# Designing a minibinder against an AAA domain-containing protein from Nitrosomonas

Target sequence: MRRVTTESDIRILKVATCPSLSGKSTLTYQIGCIAESDIQFRIVANTGGGFFSKEWIALNATLDAFNKRQADKPIVSLLLYPLFQGKSLNTPAFLLAALKQEGLVIPLDENPKHYTQLPSDAFMAEVEKLMQTAIDPKADGSKKTTSKKSASKS

Starting binder: MKKLRKKMKKVVKNAKKMSKSKLRKLEIEVWEEWEEKAGDGYGSGSGGSDVSPEDDKLMQKFVKLIFKRLNTKDKKDKKLNKELKELAKKL

A model of the two together, with the target as the first chain:
């Protein structure tokens, strides 16, 4: 059985659902952190039943991928593929859907398969509050309800 | 799927000659066509697959090699050029 140790200790901050980019399935994702500053995302379920990777992906690596593209080029799910080390062709789109749910990207009106980046300030403020409260959203027991909607209060 | 593989082959064969801007655009087109064929349920058994395991392997190799081509300054990278040639043969 060897090793089951992950590379790091990741504390789960939030568990949420969102529609896939096509809208045909529902994805469940988690947001976690390492050392209160390194935010991580992963996909944990897909009602469509397709293959995906459950590995944690650093938010900073995601934002770096967006920032390295030319500013006049749209974001597409392909930009996220290298983050999965060739393990899954489906998971980049699932991750992009989670980022859309969290308000980090928004689809373009002229082509809804293409995205643009939104400022991350509001997202980071919410995450910092979650890190300070030390609340495990999973202990709620009814994680299928979307986040407490209170995220929109700010 | 045959049409998509032919498009991939053309992109791979011409990757060295294209501008990076054109190559990037064509890679995105291939990727989006593949996503439409694979769908959210690829691998679930929920539908007859337009995408086989071999198609999946070829697509993964395609993305990997075109990404390398887009990020290299050296058009004479013999290893990359050899891998591109081998991929074109399989497509």
């Amino acid at each position: 059985m060897r090793r089951v140790t992950t590379e790091s200790d990741i504390r789960i901050l939030k568990v949420a659902t969102c529609p896939s980019l096509s809208g045909k399935s529902t994805l469940t994702y988690q947001i976690g952190c390492i050392a209160e500053s390194d935010i991580q995302f992963r996909i944990v379920a897909n009602t469509g039943g397709g293959f995906f990777s459950k590995e944690w992906i650093a938010l900073n690596a995601t934002l770096d991928a967006f920032n390295k593209r030319q500013a006049d080029k749209p974001i597409v799910s392909l930009l996220l593929y290298p983050l999965f080390q060739g393990k899954s062709l489906n998971t980049p789109a699932f991750l992009l859907a989670a980022l859309k749910q969290e308000g980090l990207v928004i689809p373009l009106d002229e082509n809804p398969k293409h995205y643009t980046q939104l400022p991350s300030d509001a997202f980071m403020a919410e995450v910092e509050k979650l890190m300070q409260t030390a609340i495990d959203p999973k202990a709620d027991g009814s994680k299928k309800t979307t986040s407490k909607k209170s995220a929109s209060k700010s | 799927m045959k049409k998509l593989r032919k498009k991939m082959k053309k992109v791979v064969k011409n990757a060295k000659k294209m501008s990076k801007s054109k190559l990037r655009k064509l890679e995105i087109e291939v990727w989006e066509e593949w996503e439409e064929k694979a769908g959210d349920g690829y691998g679930s058994g929920s539908g007859g697959s337009d995408v086989s395991p071999e198609d999946d392997k070829l697509m993964q190799k395609f993305v990997k090699l075109i990404f390398k081509r887009l990020n290299t300054k050296d058009k004479k990278d013999k290893k990359l050029n050899k891998e591109l040639k081998e991929l074109a043969k399989k497509l």

All structures here are computed, and each verdict on binding is a prediction from the modelled interface rather than a measurement.

## Round 1: E27K, E35M, S44R

With E27K, E35M and S44R, the binder comes out far behind the starting design in the prediction, so the start remains the reference. In helix 2, K27 lies against target L78 as the glutamate did, while M35 gives up a hydrogen bond to target S77. In the binder's loop, R44 only grazes target K24 and G48–G50, where serine rested on G49. The mutations all remove negative or add positive charge, which may suit this lysine-bearing surface poorly, but none can be blamed individually.

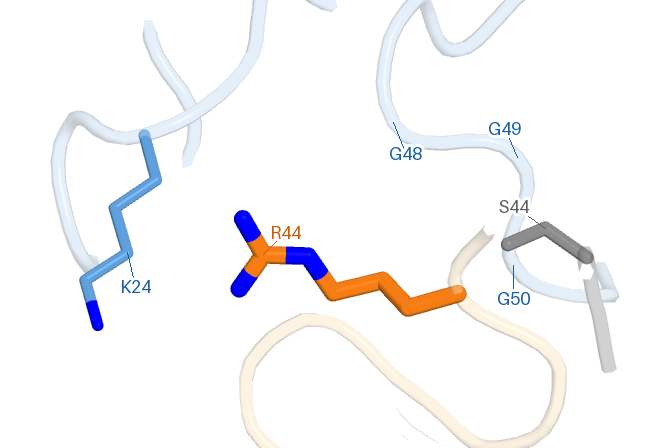
S44R near target K24 and G48–G50, with the old side chain gray, the new one orange and target residues blue. Throughout, dashed lines are the polar contacts of just the one model drawn; some don't hold up in repeat predictions, and the text doesn't count them.

## Round 2: Q60K

Q60K is predicted to stabilize the complex greatly and becomes the reference. Both side chains at this helix 3 position lie against target L89, and lysine's long hydrocarbon stem may cover the leucine better. Elsewhere, binder E32 gains contact with target K113 and binder D40 with target S25 and G50, while binder F67 leaves target P82. The local contacts alone do not explain so large a gain.

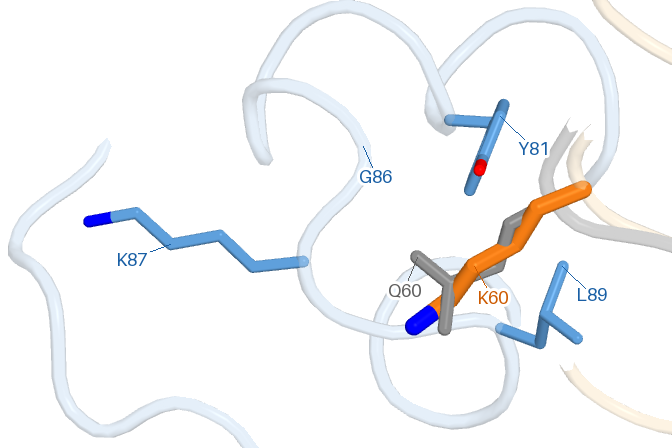
Q60K with target Y81, G86, K87 and L89.

## Round 3: S44P

S44P leaves the prediction about level and is not kept. The loop residue trades contact with target G49 for contact with target F51, apparently an even exchange.

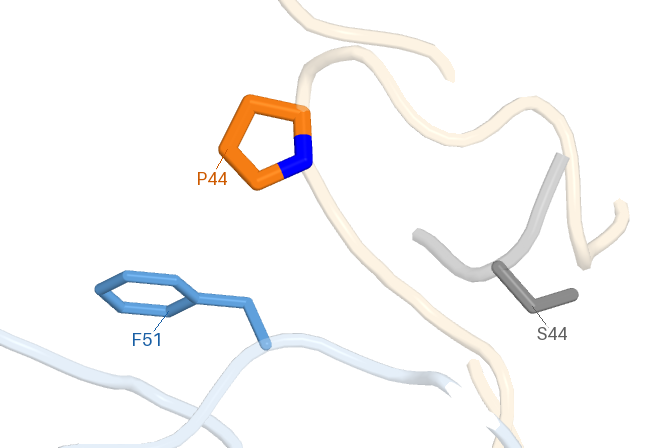
S44P beside target F51, with the old binder overlaid on the new pose.

## Round 4: W34V

After W34V, the modelled interaction gets much weaker, and the reference stands. The tryptophan in helix 2 covers target L89, which valine hardly reaches. The binder shifts, and its D40 loses contact with target S25 and G50, although its E35 draws closer to target S77. A small hydrophobic side chain seems unable to span the gap to L89.

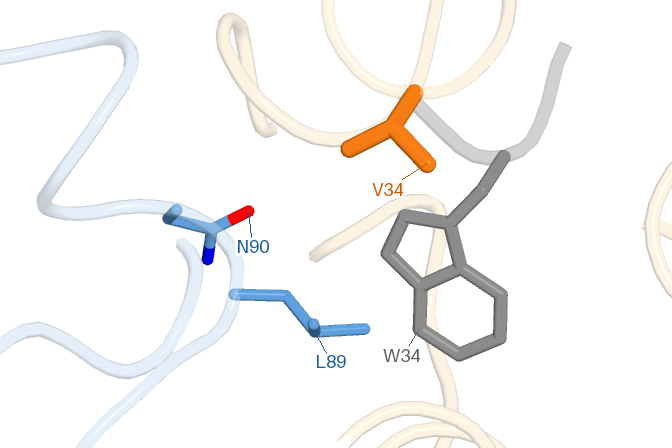
W34V with target L89 and N90.

## Round 5: W31V, D40T, S44T

Combining W31V, D40T and S44T ranks far lower and is discarded. Binder W31 hydrogen-bonds to target S77 and nestles among L78, Y81, L89 and P92, whereas valine reaches only L78 and Y81. T40 touches target N90 but loses the aspartate's hydrogen bonds, including those to target S20, S22 and S25. T44 gains a backbone bond to target G48, yet the pose moves and binder Y42 lets go of target F51 and N90. Losses in either the helix or the loop could account for the drop.

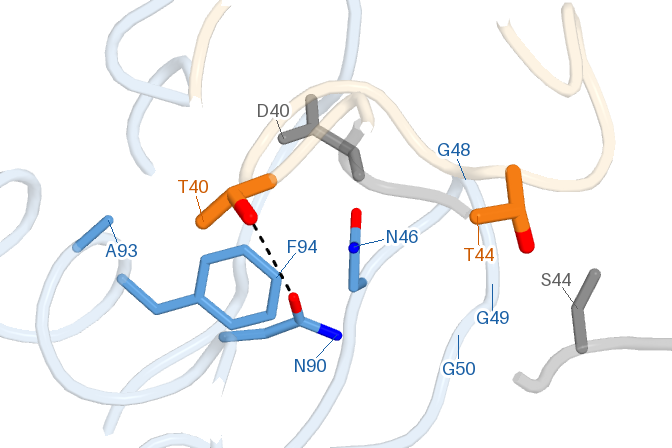
D40T and S44T with target N46, G48–G50, N90, A93 and F94.

## Round 6: I28S, W31Y, G41D

I28S, W31Y and G41D together are predicted to impair binding severely, so none is kept. S28 largely loses isoleucine's contact with target V76. Y31 still meets target S77 and L78 and bonds to the L89 backbone, but no longer packs against Y81 or P92. D41, like the glycine before it, only skims the target. Reduced hydrophobic coverage by helix 2 is a plausible cause, though the mutations are not separated.

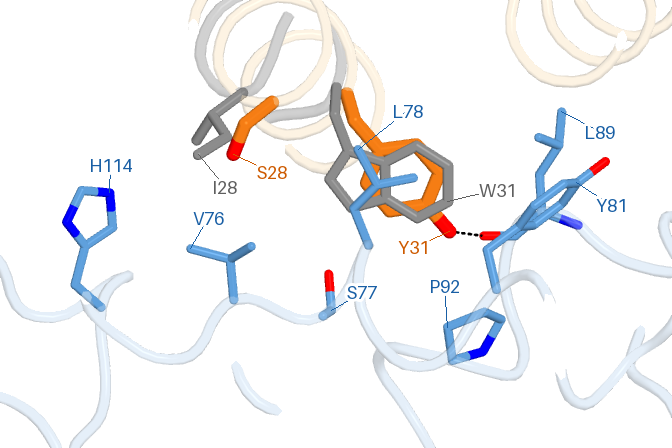
W31Y and I28S with target V76, S77, L78, Y81, L89, P92 and H114.

## Round 7: K61R

The ranking barely moves with K61R, which is left out. Neither side chain at this helix 3 position makes lasting contact with the target. A new bond from the backbone of binder Y42 to target N90 brings no evident benefit.

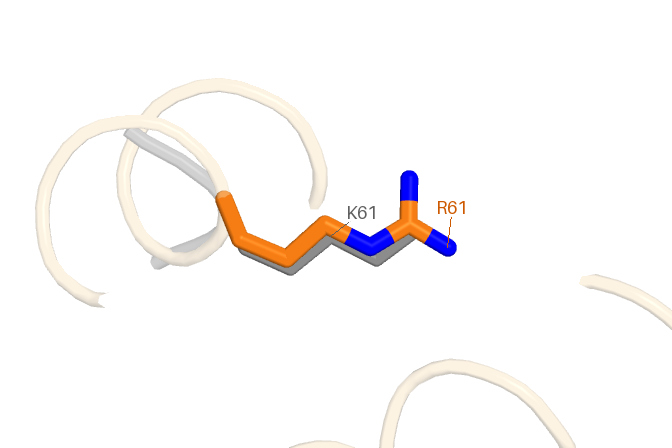
K61R, with no target residue near enough to draw.

## Round 8: E36D

E36D makes no appreciable difference to the prediction, and the reference keeps E36. Both acids form a salt bridge from helix 2 to target K113, whose flexible side chain probably accommodates the shorter partner.

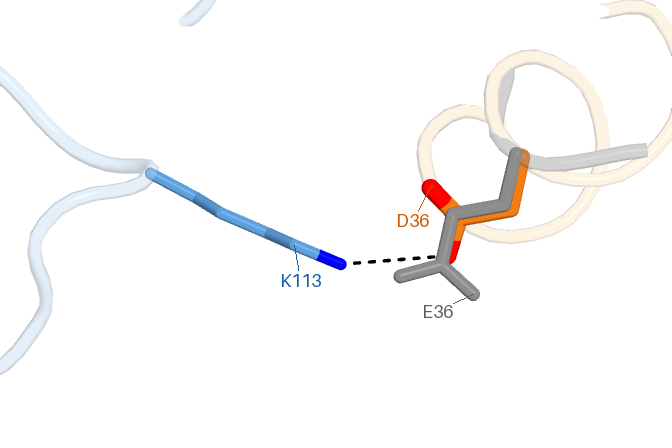
E36D with target K113.

## Round 9: W34Y

W34Y ties with the reference in the prediction and is not adopted. Tyrosine covers target L89 as tryptophan does. Set beside W34V, this suggests that the position needs a large side chain, with either aromatic ring sufficing.

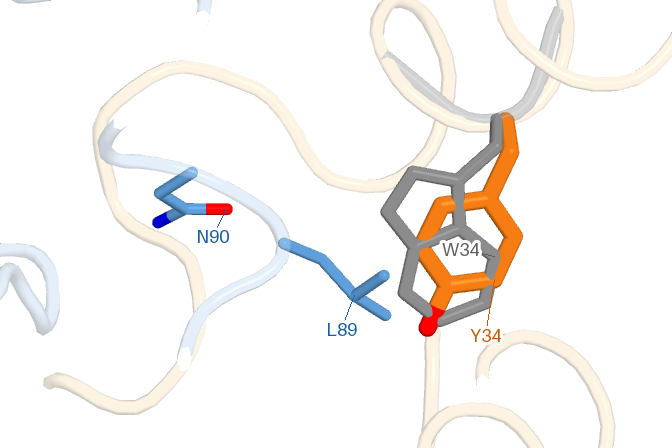
W34Y with target L89 and N90.

## Round 10: K25S, E27H, E32D

The design carrying K25S, E27H and E32D comes out ahead in the prediction and becomes the reference. Binder S25 hydrogen-bonds to target K73, where the lysine had no stable partner and may have been repelled. H27 retains contact with target L78, and D32 with target K113 and H114. Nearby, binder S21 also bonds to target K73 and binder R24 meets target Q70, while binder Y42 bonds to target N90. The extended contact along helix 2 may explain the gain, which belongs to the set as a whole.

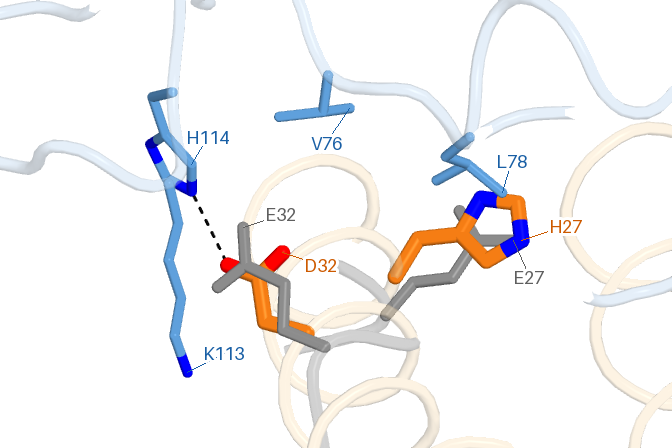
E32D and E27H with target V76, L78, K113 and H114.

## Round 11: S44P

On the new reference, S44P again ranks about the same and is set aside. Proline only brushes target G49–F51, so serine's contact with G49 appears to matter little.

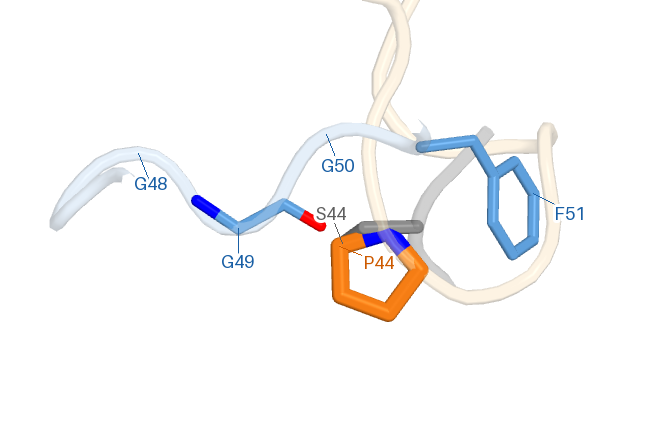
S44P with target G48, G49, G50 and F51.

## Round 12: D40K, Y42K, S44D

With D40K, Y42K and S44D, predicted binding is essentially unchanged, and the reference stays. The pose shifts and K40 loses all of the aspartate's contacts. K42 leaves target F51 and N90 for S22 and K24. D44, however, takes over hydrogen bonding to target S20 and S22 and also bonds to the backbone there. The relocated carboxylate probably compensates, suggesting that this serine-rich target loop can accept an acid from more than one binder position.

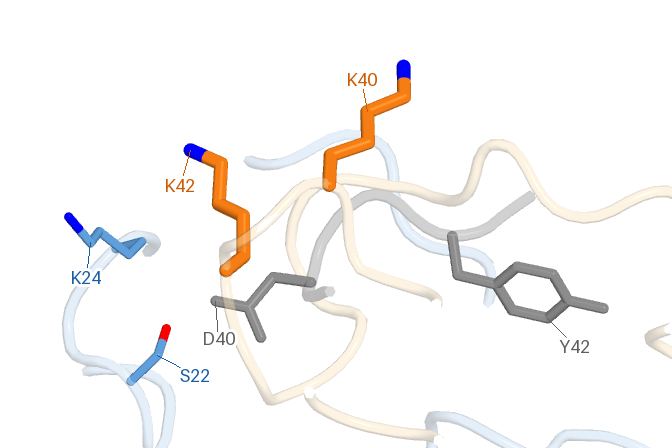
D40K and Y42K with target S22 and K24, with the old binder overlaid on the new pose.

## Round 13: R24E, E35Q, S44P

R24E, E35Q and S44P make the modelled interaction stronger, and all enter the reference. E24 keeps arginine's contacts with target Q70 and K73, adds R69, and hydrogen-bonds to both the side chain and backbone of Q70. An acid plausibly suits this basic patch better. P44 forms a backbone bond with target G50, while Q35 loses the bond to target S77, so that bond seems dispensable. Binder K20 also gains target Q70, and binder I28 gains target P74. Since S44P alone was neutral, R24E is a likely contributor, though it is not isolated here.

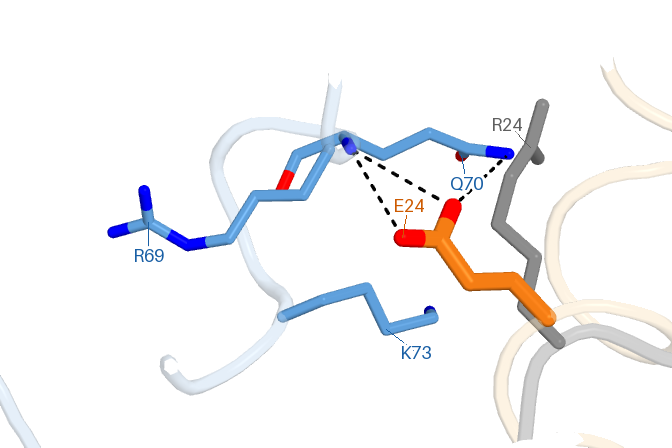
R24E with target R69, Q70 and K73.

## Round 14: W31S

W31S is predicted to destabilize the complex and is dropped. Serine touches target V76 and L78 but loses S77, Y81, L89 and P92. Binder I28 and W34 pick up contacts, apparently too little to compensate. This single mutation supports the inference that the broad tryptophan ring matters here.

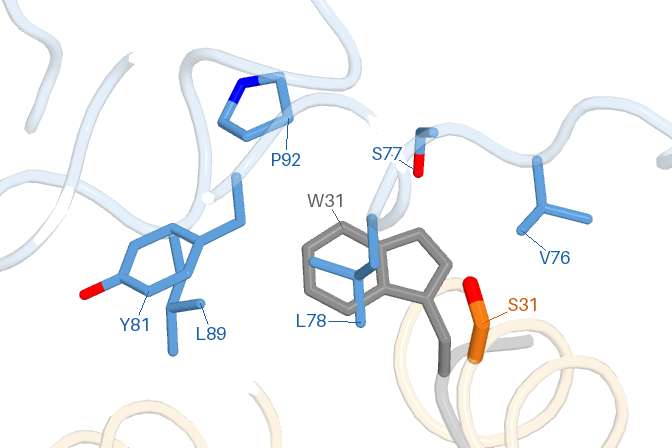
W31S with target V76, S77, L78, Y81, L89 and P92.

## Round 15: E24L

E24L ranks lower, so the reference retains glutamate. Leucine still lies against target Q70 and K73 but loses R69 and cannot form the side-chain hydrogen bonds to Q70. Binder K20 also loses its bond to Q70, and binder K60 its bond to the target K87 backbone. Packing alone seems insufficient at this polar site.

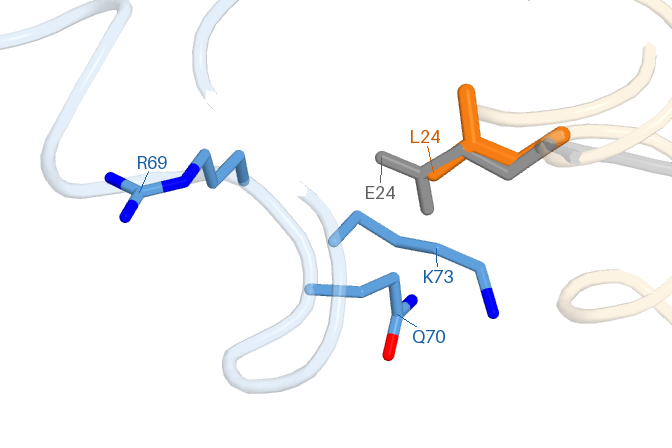
E24L with target R69, Q70 and K73.

## Round 16: G43Q

The prediction holds steady with G43Q, which is not carried forward. Glutamine adds a hydrogen bond from the loop to the backbone of target F51, which glycine scarcely touched. Binder W31 loses target Y81 and binder D40 its bonds to target S25, perhaps cancelling the gain.

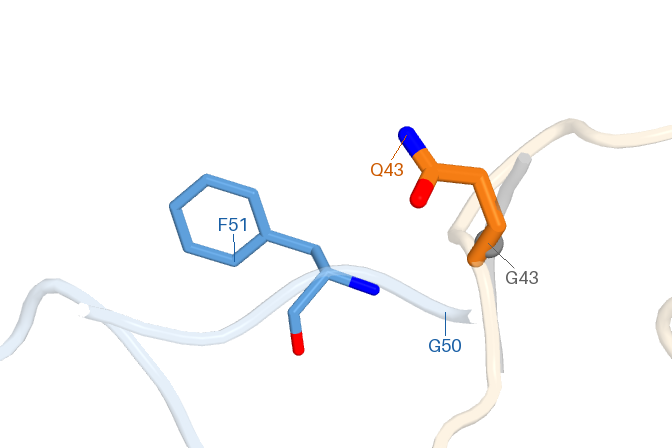
G43Q with target G50 and F51.

## The resulting design and what the target wants

The best design is the one from round 13, carrying R24E, K25S, E27H, E32D, E35Q, S44P and Q60K. It ranks far above the start, with a confidently predicted interface.

Final binder: MKKLRKKMKKVVKNAKKMSKSKLESLHIEVWDEWQEKAGDGYGPGSGGSDVSPEDDKLMKKFVKLIFKRLNTKDKKDKKLNKELKELAKKL

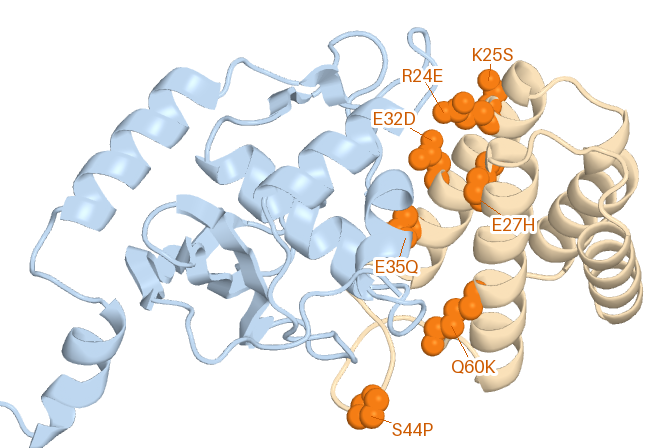
The final complex, with the target pale blue, the binder pale orange and side chains that differ from the start as orange spheres.

The predictions favor large side chains over the target's hydrophobic patch of L78, Y81, L89 and P92: tryptophan at binder position 31, tryptophan or tyrosine at 34, and lysine over glutamine at 60. Binder I28, M59, V63 and F67 add nonpolar contacts in and around this patch, though none is tested alone.

Around it, the models favor polar partners. Glutamate at binder position 24 and serines at 21 and 25 meet the target's R69, Q70 and K73 patch. Binder D32 bonds to target H114, and either acid at 36 pairs with target K113. A loop aspartate engages target S20 and S22, from position 40 or, in a rearranged loop, from 44.

The tested swaps at binder positions 43 and 61, and proline alone at 44, make little predicted difference. The changes to avoid are shrinking binder position 31, placing a small residue at 34 and putting leucine at 24. Removing the loop's acid without a replacement also looks risky, though that evidence comes only from combined mutations.